Mutating a minibinder against a Posidoniimonas PEP-CTERM protein

The target is the PEP-CTERM protein-sorting domain-containing protein from Posidoniimonas polymericola.

Target sequence: MMKRHSFAVAAMLIAGLMVVQTGQAGVLSGNGAALPGWTGTVPYDNGNNLSGSIDFAVFTAADFNANFGGMGYVPGDAYVYTYQTNNAGSDNFSQLTVGITNPANTIGTFNIGDVDTSSSLFDGSGNAEFQFLSPAVATGQSSYGLAFSAPTLPIQLGGIISDGGGAIQIALPSPGTVPEPAAACLLALAGGVAVSTRRSRVAKQS

Starting minibinder: QRKRPLTPAEISYLRMLQPYLRKNFPGWRGYVKNPEDFTADTIRAMADFVEEHRDEMDDPDDILRKLRRILRRL

This is the structural model for those sequences.
Amino acid sequence: MMKRHSFAVAAMLIAGLMVVQTGQAGVLSGNGAALPGWTGTVPYDNGNNLSGSIDFAVFTAADFNANFGGMGYVPGDAYVYTYQTNNAGSDNFSQLTVGITNPANTIGTFNIGDVDTSSSLFDGSGNAEFQFLSPAVATGQSSYGLAFSAPTLPIQLGGIISDGGGAIQIALPSPGTVPEPAAACLLALAGGVAVSTRRSRVAKQS
Amino acid sequence: QRKRPLTPAEISYLRMLQPYLRKNFPGWRGYVKNPEDFTADTIRAMADFVEEHRDEMDDPDDILRKLRRILRRL
């Protein structure tokens, strides 16, 4: 709890950089069990038939299981990266691709929406692919929860959304390096305290 | 008269659709190794196959609409 309270102090500093959707508690977006700063919604609109939003949240495996255990996805590693498409476009959503530059495993889905994938796979070229063929995600529908696992904390990377006629790039969480981004942020906040003591040490000479 | 190349989004869709047909419908024989090499004839054959197998699919009309949209542009 005190480490989470220290994270809350760090989250206050990071909260100046984070957009937490207050007043909206979503299944993924705004989920209080998500890693601080790693839940939200990314809108997309290509000015044509492709529009909507992607909800995301990164969980520890334990917090994922506490919230979504038994819904079809079993974590394969320390962290679970989750996404959900919400189609508001006039064309049916067919594909979400998440860029992956670090190891990930155990791709799958969990039942928090309307439409399951026809296939989910790592393509061997640095992407996680969530495919919706027969059915695709129709206007006004949401996908199931989309997930994979990784041993590392998140970084912001990218994804691609497609309806087969158009495509949009968006920013999404993806596994970072170990021991890296959120751990580094935690260490940087602890290092901020150490910088304060180090600044005091340096200042005694001045 | 003039042919237009497939767009990246169209290639991505065909690359996704072809393994789906092969995996779920063993009668599908129209495999193209490089999706960039899809022809109008191959895409038309895919659409005809989907039409023939409508009752084995949840939303064949979405697939047909997207394939026919590509064909109209080519």
């Amino acid at each position: 709890m005190m480490k989470r309270h220290s994270f809350a102090v760090a989250a206050m500093l990071i909260a100046g950089l984070m957009v937490v959707q207050t007043g909206q508690a979503g299944v993924l977006s705004g989920n209080g069990a998500a890693l601080p700063g790693w839940t939200g919604t990314v809108p997309y609109d290509n000015g044509n038939n492709l529009s909507g939003s992607i909800d995301f949240a990164v969980f520890t495996a334990a917090d994922f299981n506490a919230n979504f255990g038994g819904m079809g996805y079993v974590p394969g590693d320390a962290y679970v990266y989750t996404y959900q498409t919400n189609n508001a476009g006039s064309d049916n959503f067919s594909q979400l691709t998440v860029g992956i530059t670090n190891p990930a495993n155990t791709i799958g889905t969990f039942n928090i929406g309307d439409v399951d994938t026809s296939s989910s796979l790592f393509d061997g070229s640095g992407n996680a692919e969530f495919q919706f063929l027969s059915p695709a995600v129709a206007t006004g529908q949401s996908s199931y929860g989309l997930a994979f696992s990784a041993p590392t904390l998140p970084i912001q990377l990218g994804g691609i959304i497609s309806d087969g006629g158009g495509a949009i790039q968006i920013a999404l969480p993806s596994p970072g390096t170990v021991p890296e981004p959120a751990a580094a942020c935690l260490l940087a906040l602890a290092g901020g305290v150490a910088v304060s003591t180090r600044r005091s040490r340096v200042a005694k000479q001045s | 008269q003039r042919k237009r190349p497939l767009t990246p989004a169209e290639i991505s869709y065909l690359r996704m659709l072809q393994p789906y047909l092969r995996k779920n419908f063993p009668g599908w024989r129209g495999y193209v190794k490089n999706p960039e090499d899809f022809t109008a004839d191959t895409i038309r054959a895919m659409a005809d196959f989907v039409e023939e197998h409508r009752d084995e699919m949840d939303d064949p009309d979405d697939i047909l609409r997207k394939l026919r949209r590509i064909l109209r542009r080519l």

Every structure and outcome here is a computed prediction, not a measurement.

1. The first candidate carries R65E and R69S, both in binder helix 3. Arg65 only grazes target Asp91 and Asn92, while Arg69 forms a salt bridge with target Asp91 and hydrogen-bonds to the backbone of target Asp163. Bottom line on this pair: far poorer predicted binding, so the starting design remains the parent, meaning the best design so far. No reliable pose emerges. Removing positive charge and adding an acid beside target aspartates is a plausible cause.

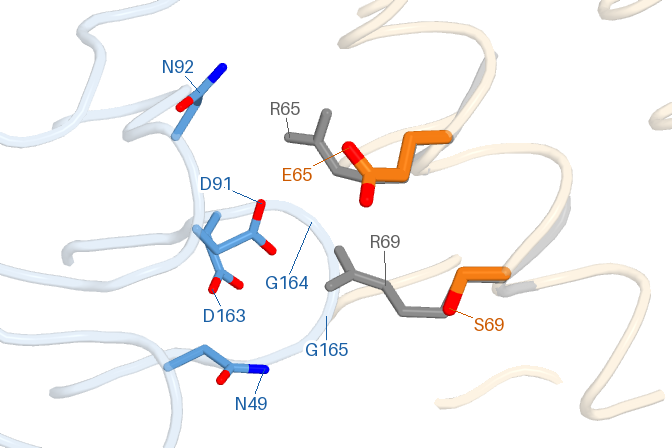
R65E and R69S overlaid on the parent's pose near target Asp91, Asn92 and Asp163, with old side chains gray, new ones orange and target residues blue. Throughout, dashed lines are the polar contacts of just the one model drawn; the text counts only contacts that most of the models share.

2. Next, Y13R accompanies R69S. Tyr13, in helix 1, rests against target Ser94, Leu133 and Gly164, and Arg69 pairs with target Asp91. Against the parent, this candidate is predicted to be far worse and is dropped. Its placement is uncertain. Either the lost aromatic packing or the lost salt bridge could be responsible.

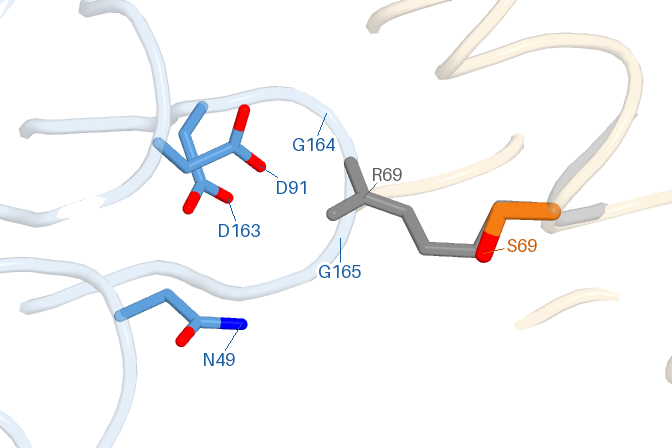
R69S overlaid on the parent's pose, beside target Asn49, Asp91 and Asp163.

3. This candidate combines D58E with R69V. Binder loop residue Asp58 lies against target Ser134 and Pro135, with a backbone hydrogen bond to the serine, while Arg69 reaches target Asp91 and Asp163. What the pair does to predicted binding is weaken it sharply, so the parent stays. There is no dependable complex to inspect, but valine lacks arginine's charge and reach, making it the likelier culprit.

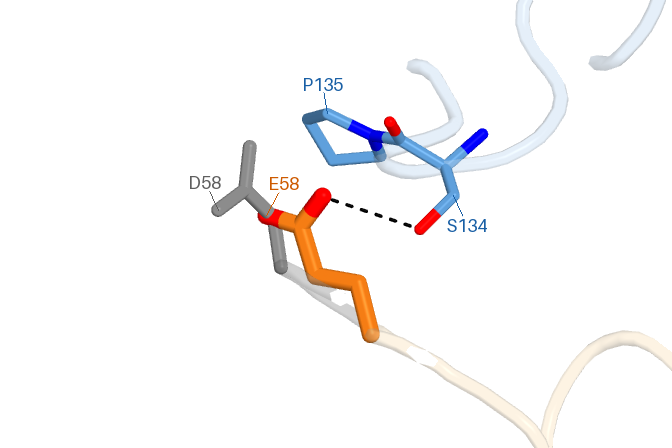
D58E beside target Ser134 and Pro135.

4. Here L17T joins R69E. Leu17, in helix 1, touches target Leu133, and Arg69 offsets the charge of target Asp91. Bottom line: much poorer modelled binding, and neither mutation is kept. The binder finds no convincing position. Glutamate probably repels the target's aspartates, and threonine offers less hydrophobic surface than leucine.

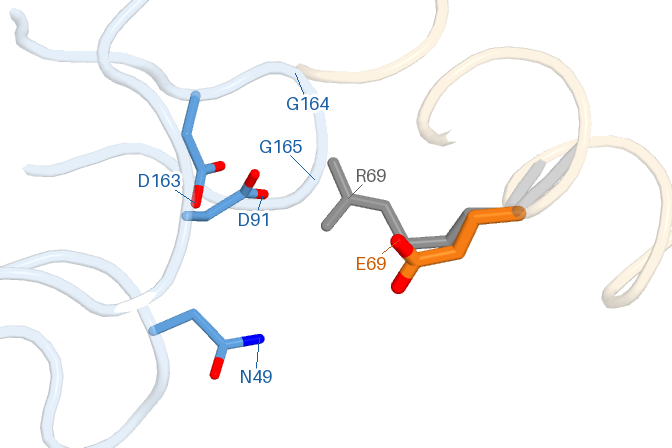
R69E overlaid on the parent's pose, near target Asp91 and Asp163.

5. A9S and R15D both sit in helix 1, where Ala9 lies against target Gly166 and Arg15 forms a salt bridge with target Glu129. Compared with the parent, the prediction is worse, and the pair is discarded. Ser9 only skims target Ser162 and the stretch from Gly164 to Ala167, and Asp15 makes no lasting contact. A hydrogen bond to target Asn92 also moves from binder Asp62 to Asp59. Putting an acid near target Glu129 may explain part of the cost.

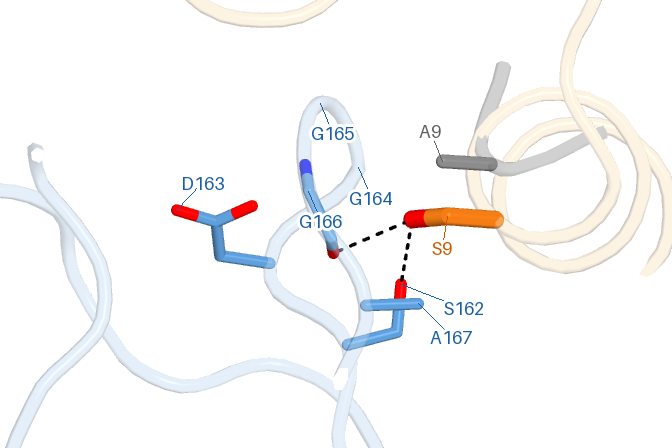
A9S beside the target stretch from Ser162 to Ala167.

6. R15Q and R69K replace the arginines paired with target Glu129 and Asp91, respectively. What they do to computed binding is weaken it greatly, leaving the parent in place. No trustworthy pose results. Lysine keeps the charge, so arginine's longer reach and broader hydrogen bonding may matter at position 69, although R15Q prevents a clean reading.

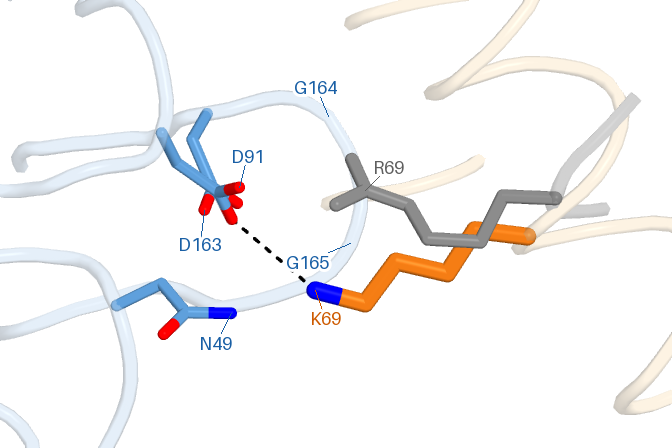
R69K near target Asn49, Asp91 and Asp163.

7. A9G comes with I70R. Ala9 contacts target Gly166, while Ile70, in helix 3, has no consistent target partner. Bottom line on these two: far poorer predicted binding, and both are dropped. The docking is unresolved. Glycine may loosen helix 1, and arginine may disturb the binder's own hydrophobic packing.

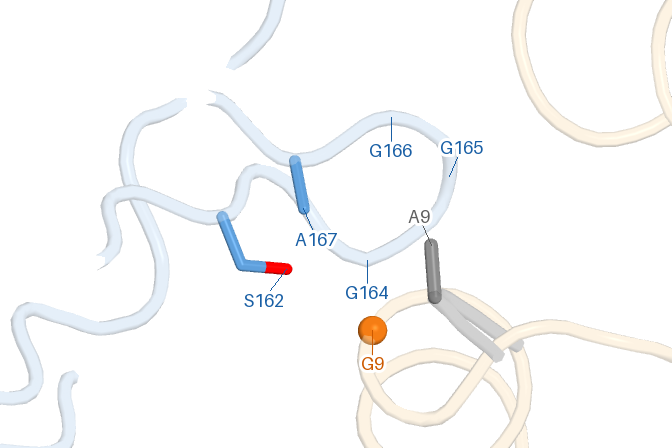
A9G beside target Gly164, Gly165 and Gly166.

8. The next candidate carries L17K and M57V. Leu17 meets target Leu133, and binder loop residue Met57 just brushes target Ser134. Relative to the parent, it is computed to be far worse and is set aside. No clear binding mode appears. A charged lysine is probably a poor partner for the target's leucine.

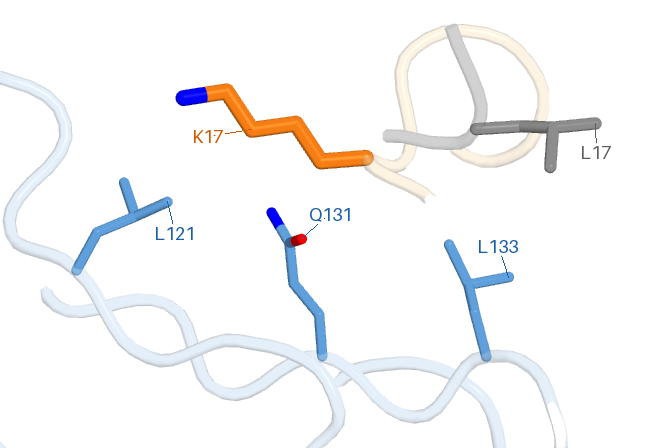
L17K overlaid on the parent's pose, near target Leu121, Gln131 and Leu133.

9. R15W and L17N alter the helix 1 residues that contact target Glu129 and Leu133, respectively. Their effect on predicted binding is to weaken it severely, so neither is retained. The binder cannot be placed with confidence. Threonine, lysine and asparagine at position 17 all accompany large losses, suggesting a need for hydrophobicity, though none is tested alone.

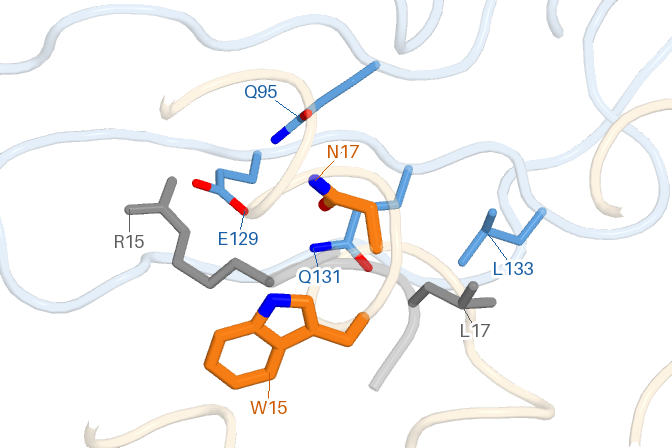
R15W and L17N overlaid on the parent's pose, near target Gln95, Glu129, Gln131 and Leu133.

10. D59S is paired with R65I. Binder loop residue Asp59 has a backbone hydrogen bond to target Ser134 and leans on target Pro135, while Arg65 lightly touches target Asp91 and Asn92. Bottom line: much poorer computed binding, and the parent stands. The pose is too uncertain to show why, but losing a positive charge near target Asp91 may contribute.

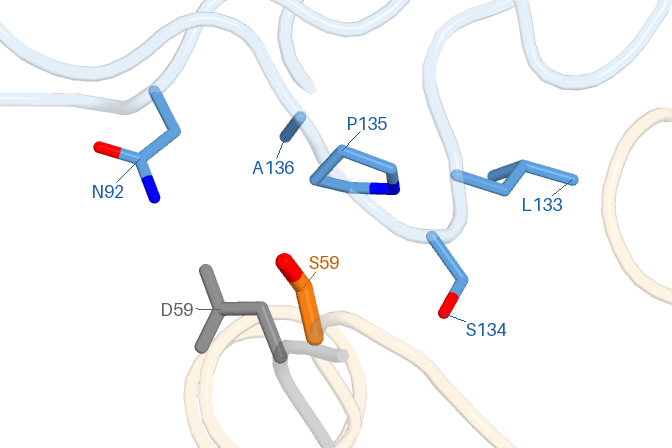
D59S near target Asn92, Ser134 and Pro135.

11. M16S and Y20K change successive turns of helix 1. Met16 spreads across target Ser94, Gln95, Gln131 and Leu133, and Tyr20 covers target Ser118 and Leu133. Against the parent, the prediction is far worse, and the candidate is dropped. No credible complex emerges. A small polar residue and a charged one likely strip away much of the hydrophobic cover around target Leu133.

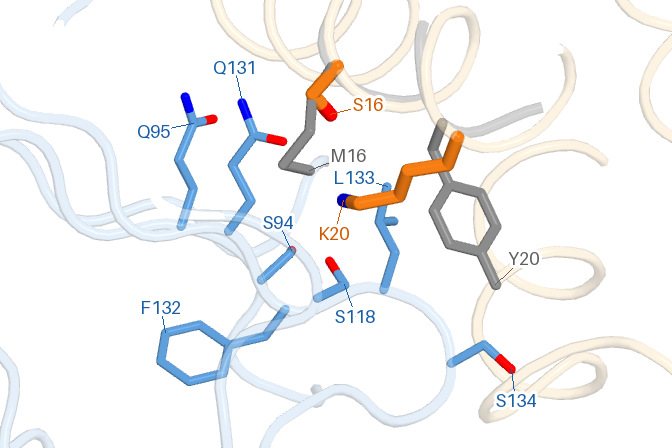
M16S and Y20K overlaid on the parent's pose, near target Gln95, Ser118, Gln131 and Leu133.

12. This candidate combines Y20W with D58T. Tyr20 touches target Ser118 and Leu133, and Asp58 sits against target Ser134 and Pro135. What the pair does to predicted binding is strengthen it, and this becomes the parent. Trp20 now lies against target Leu133 and Ser134, while Thr58 keeps the aspartate's contacts, including the backbone hydrogen bond. The larger ring may cover this target loop better, or a neutral residue at 58 may be easier to bury. The two contributions cannot be separated.

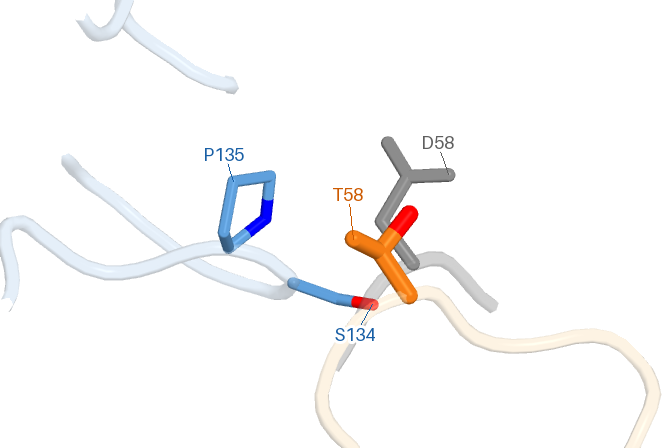
D58T beside target Ser134 and Pro135.

13. A9E accompanies D62N. Ala9 abuts target Gly166. Asp62, in helix 3, contacts and hydrogen-bonds to target Asn92, close to the like charge of target Asp91. Bottom line on this pair: far poorer modelled binding, so it is not kept. The binder's position is uncertain. Any relief of repulsion at position 62 seems outweighed, perhaps because glutamate crowds the target's glycine loop or because the hydrogen bonding changes.

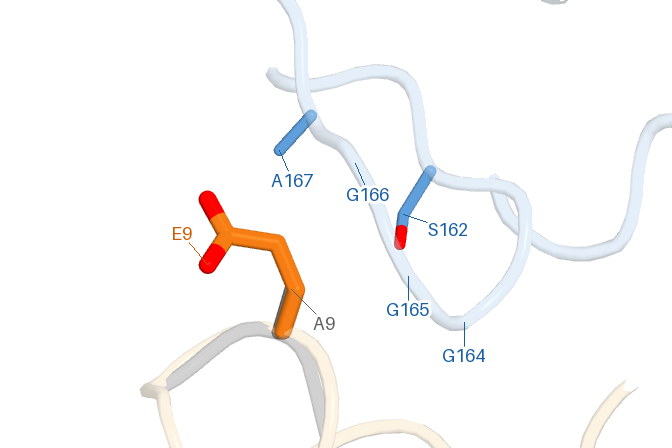
A9E overlaid on the parent's pose, beside target Gly164, Gly165 and Gly166.

14. Next come M16L and W20F. Met16 touches target Ser94, Gln95, Gln131 and Leu133, and Trp20 touches target Leu133 and Ser134. Set against the parent, the candidate is predicted to be far worse and is discarded. Leu16 retains only target Gln131 and Leu133, and Phe20 only Leu133. Both are still hydrophobic, so reach and shape appear to matter too.

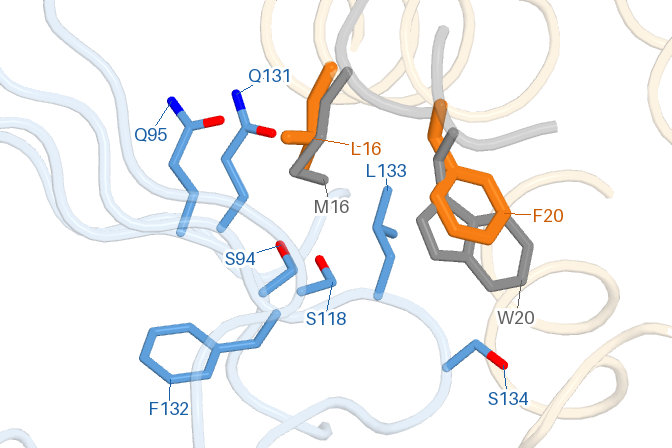
M16L and W20F near target Ser94, Gln95, Gln131, Leu133 and Ser134.

15. P19N, in helix 1, and G27D, in a binder loop, replace residues with no persistent target contact. Their effect on computed binding is to strengthen it, and both pass into the parent. Neither new residue engages the target. Binder Met16 loses contact with target Ser94, and binder Asp59 loses its hydrogen bond to target Ser134 and its packing against Pro135. The contacts do not explain the gain, though removing a proline may help the helix.

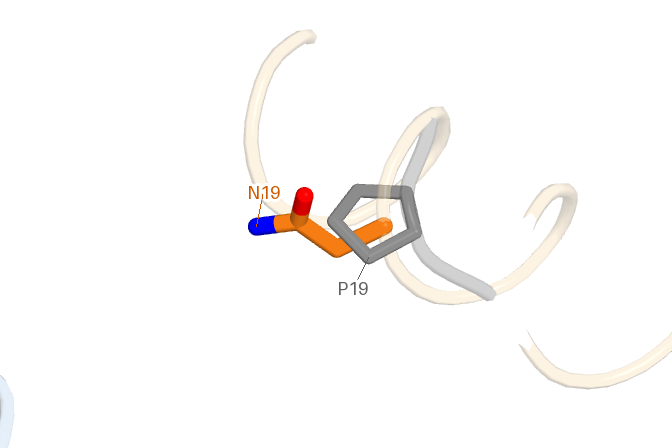
P19N, with no target residue close enough to draw.

16. A9N is combined with D62Q. In this parent, Ala9 only skirts the target's glycine loop, and Asp62 still hydrogen-bonds to target Asn92 near Asp91. Bottom line: much poorer predicted binding, and the parent is unchanged. No reliable arrangement emerges. As in candidate 13, a larger residue at 9 comes with an amide at 62, so either crowding or loss of the aspartate could be responsible.

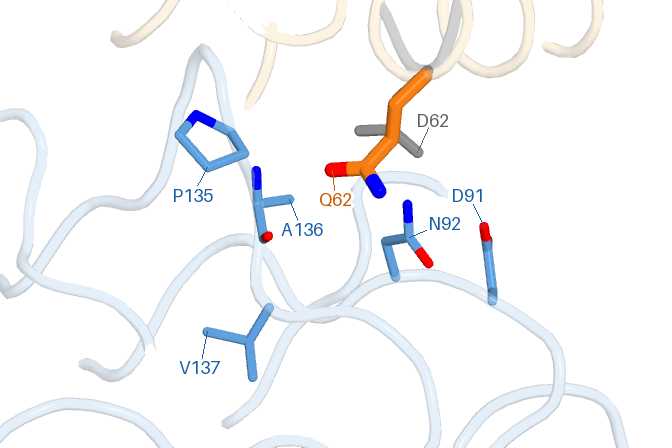
D62Q overlaid on the parent's pose, near target Asp91, Asn92 and Pro135.

17. This candidate carries R15K and M57I. Arg15 no longer holds a steady target contact in the parent, and Met57 grazes target Ser134. Compared with the parent, the prediction is better, and both mutations are carried forward. Lys15 also lacks a lasting contact, and Ile57 grazes the same serine, so the contacts offer no explanation.

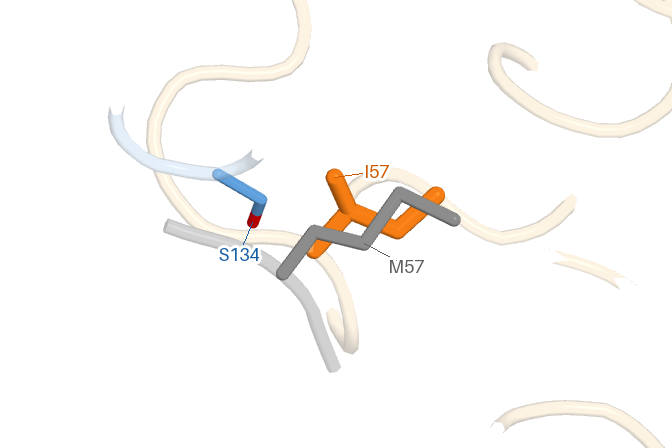
M57I beside target Ser134.

18. K33E, in a binder loop, and A40I, in helix 2, change residues that do not engage the target. What they do to predicted binding is leave it about as it is, so the parent stays. Neither new side chain gains a stable target contact, which probably accounts for the lack of effect.

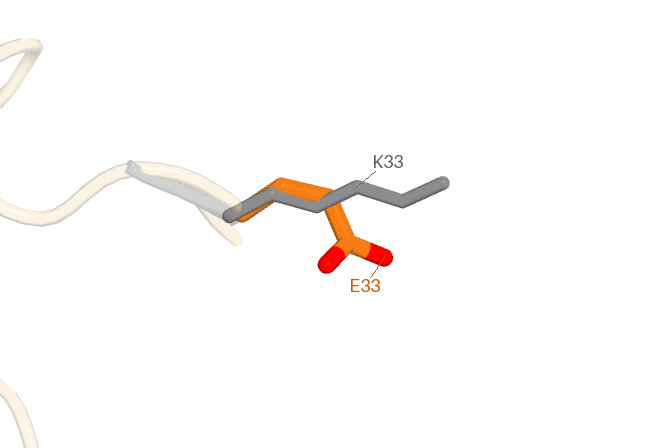
K33E, with no target residue near enough to show.

The best design overall is candidate 17, which carries R15K, P19N, Y20W, G27D, M57I and D58T. It is predicted to bind far better than the starting design, with a confidently modelled interface.

Final sequence: QRKRPLTPAEISYLKMLQNWLRKNFPDWRGYVKNPEDFTADTIRAMADFVEEHRDEITDPDDILRKLRRILRRL

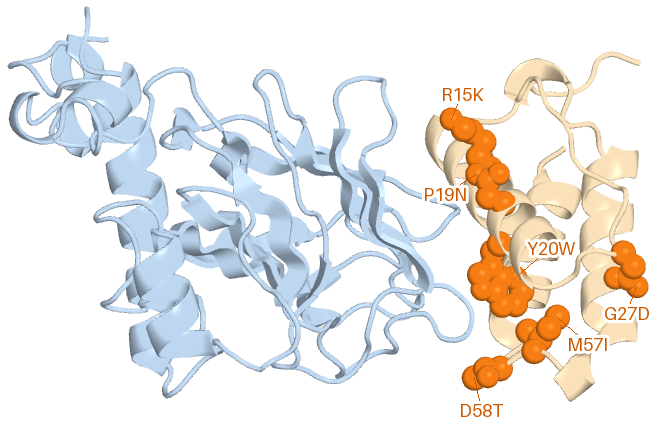
The whole final complex, with the target pale blue, the binder pale orange and side chains that differ from the start as orange spheres.

The predictions favor a hydrophobic cluster around target Leu133, supplied by binder Tyr13, Met16, Leu17, Trp20 and Ile63. That means large aromatics at 13 and 20, a long flexible side chain at 16, and aliphatic ones at 17 and 63. Small polar residues flank it: binder Ser12 hydrogen-bonds to target Gln95, and binder Thr58 lies against target Ser134 and Pro135 with a backbone hydrogen bond.

They also favor a basic face on helix 3. Binder Arg65 and Arg69 form salt bridges with target Asp91, Arg69 also engages target Asp163, and binder Asp62 and Lys66 hydrogen-bond to target Asn92.

Because mutations come in pairs, advice on single positions is inferred. The predictions favor keeping Ala9, Asp62, Ile70 and a positive charge at 15. They argue against polar or smaller side chains in the hydrophobic cluster, and against replacing Arg65 or Arg69, even with lysine at 69.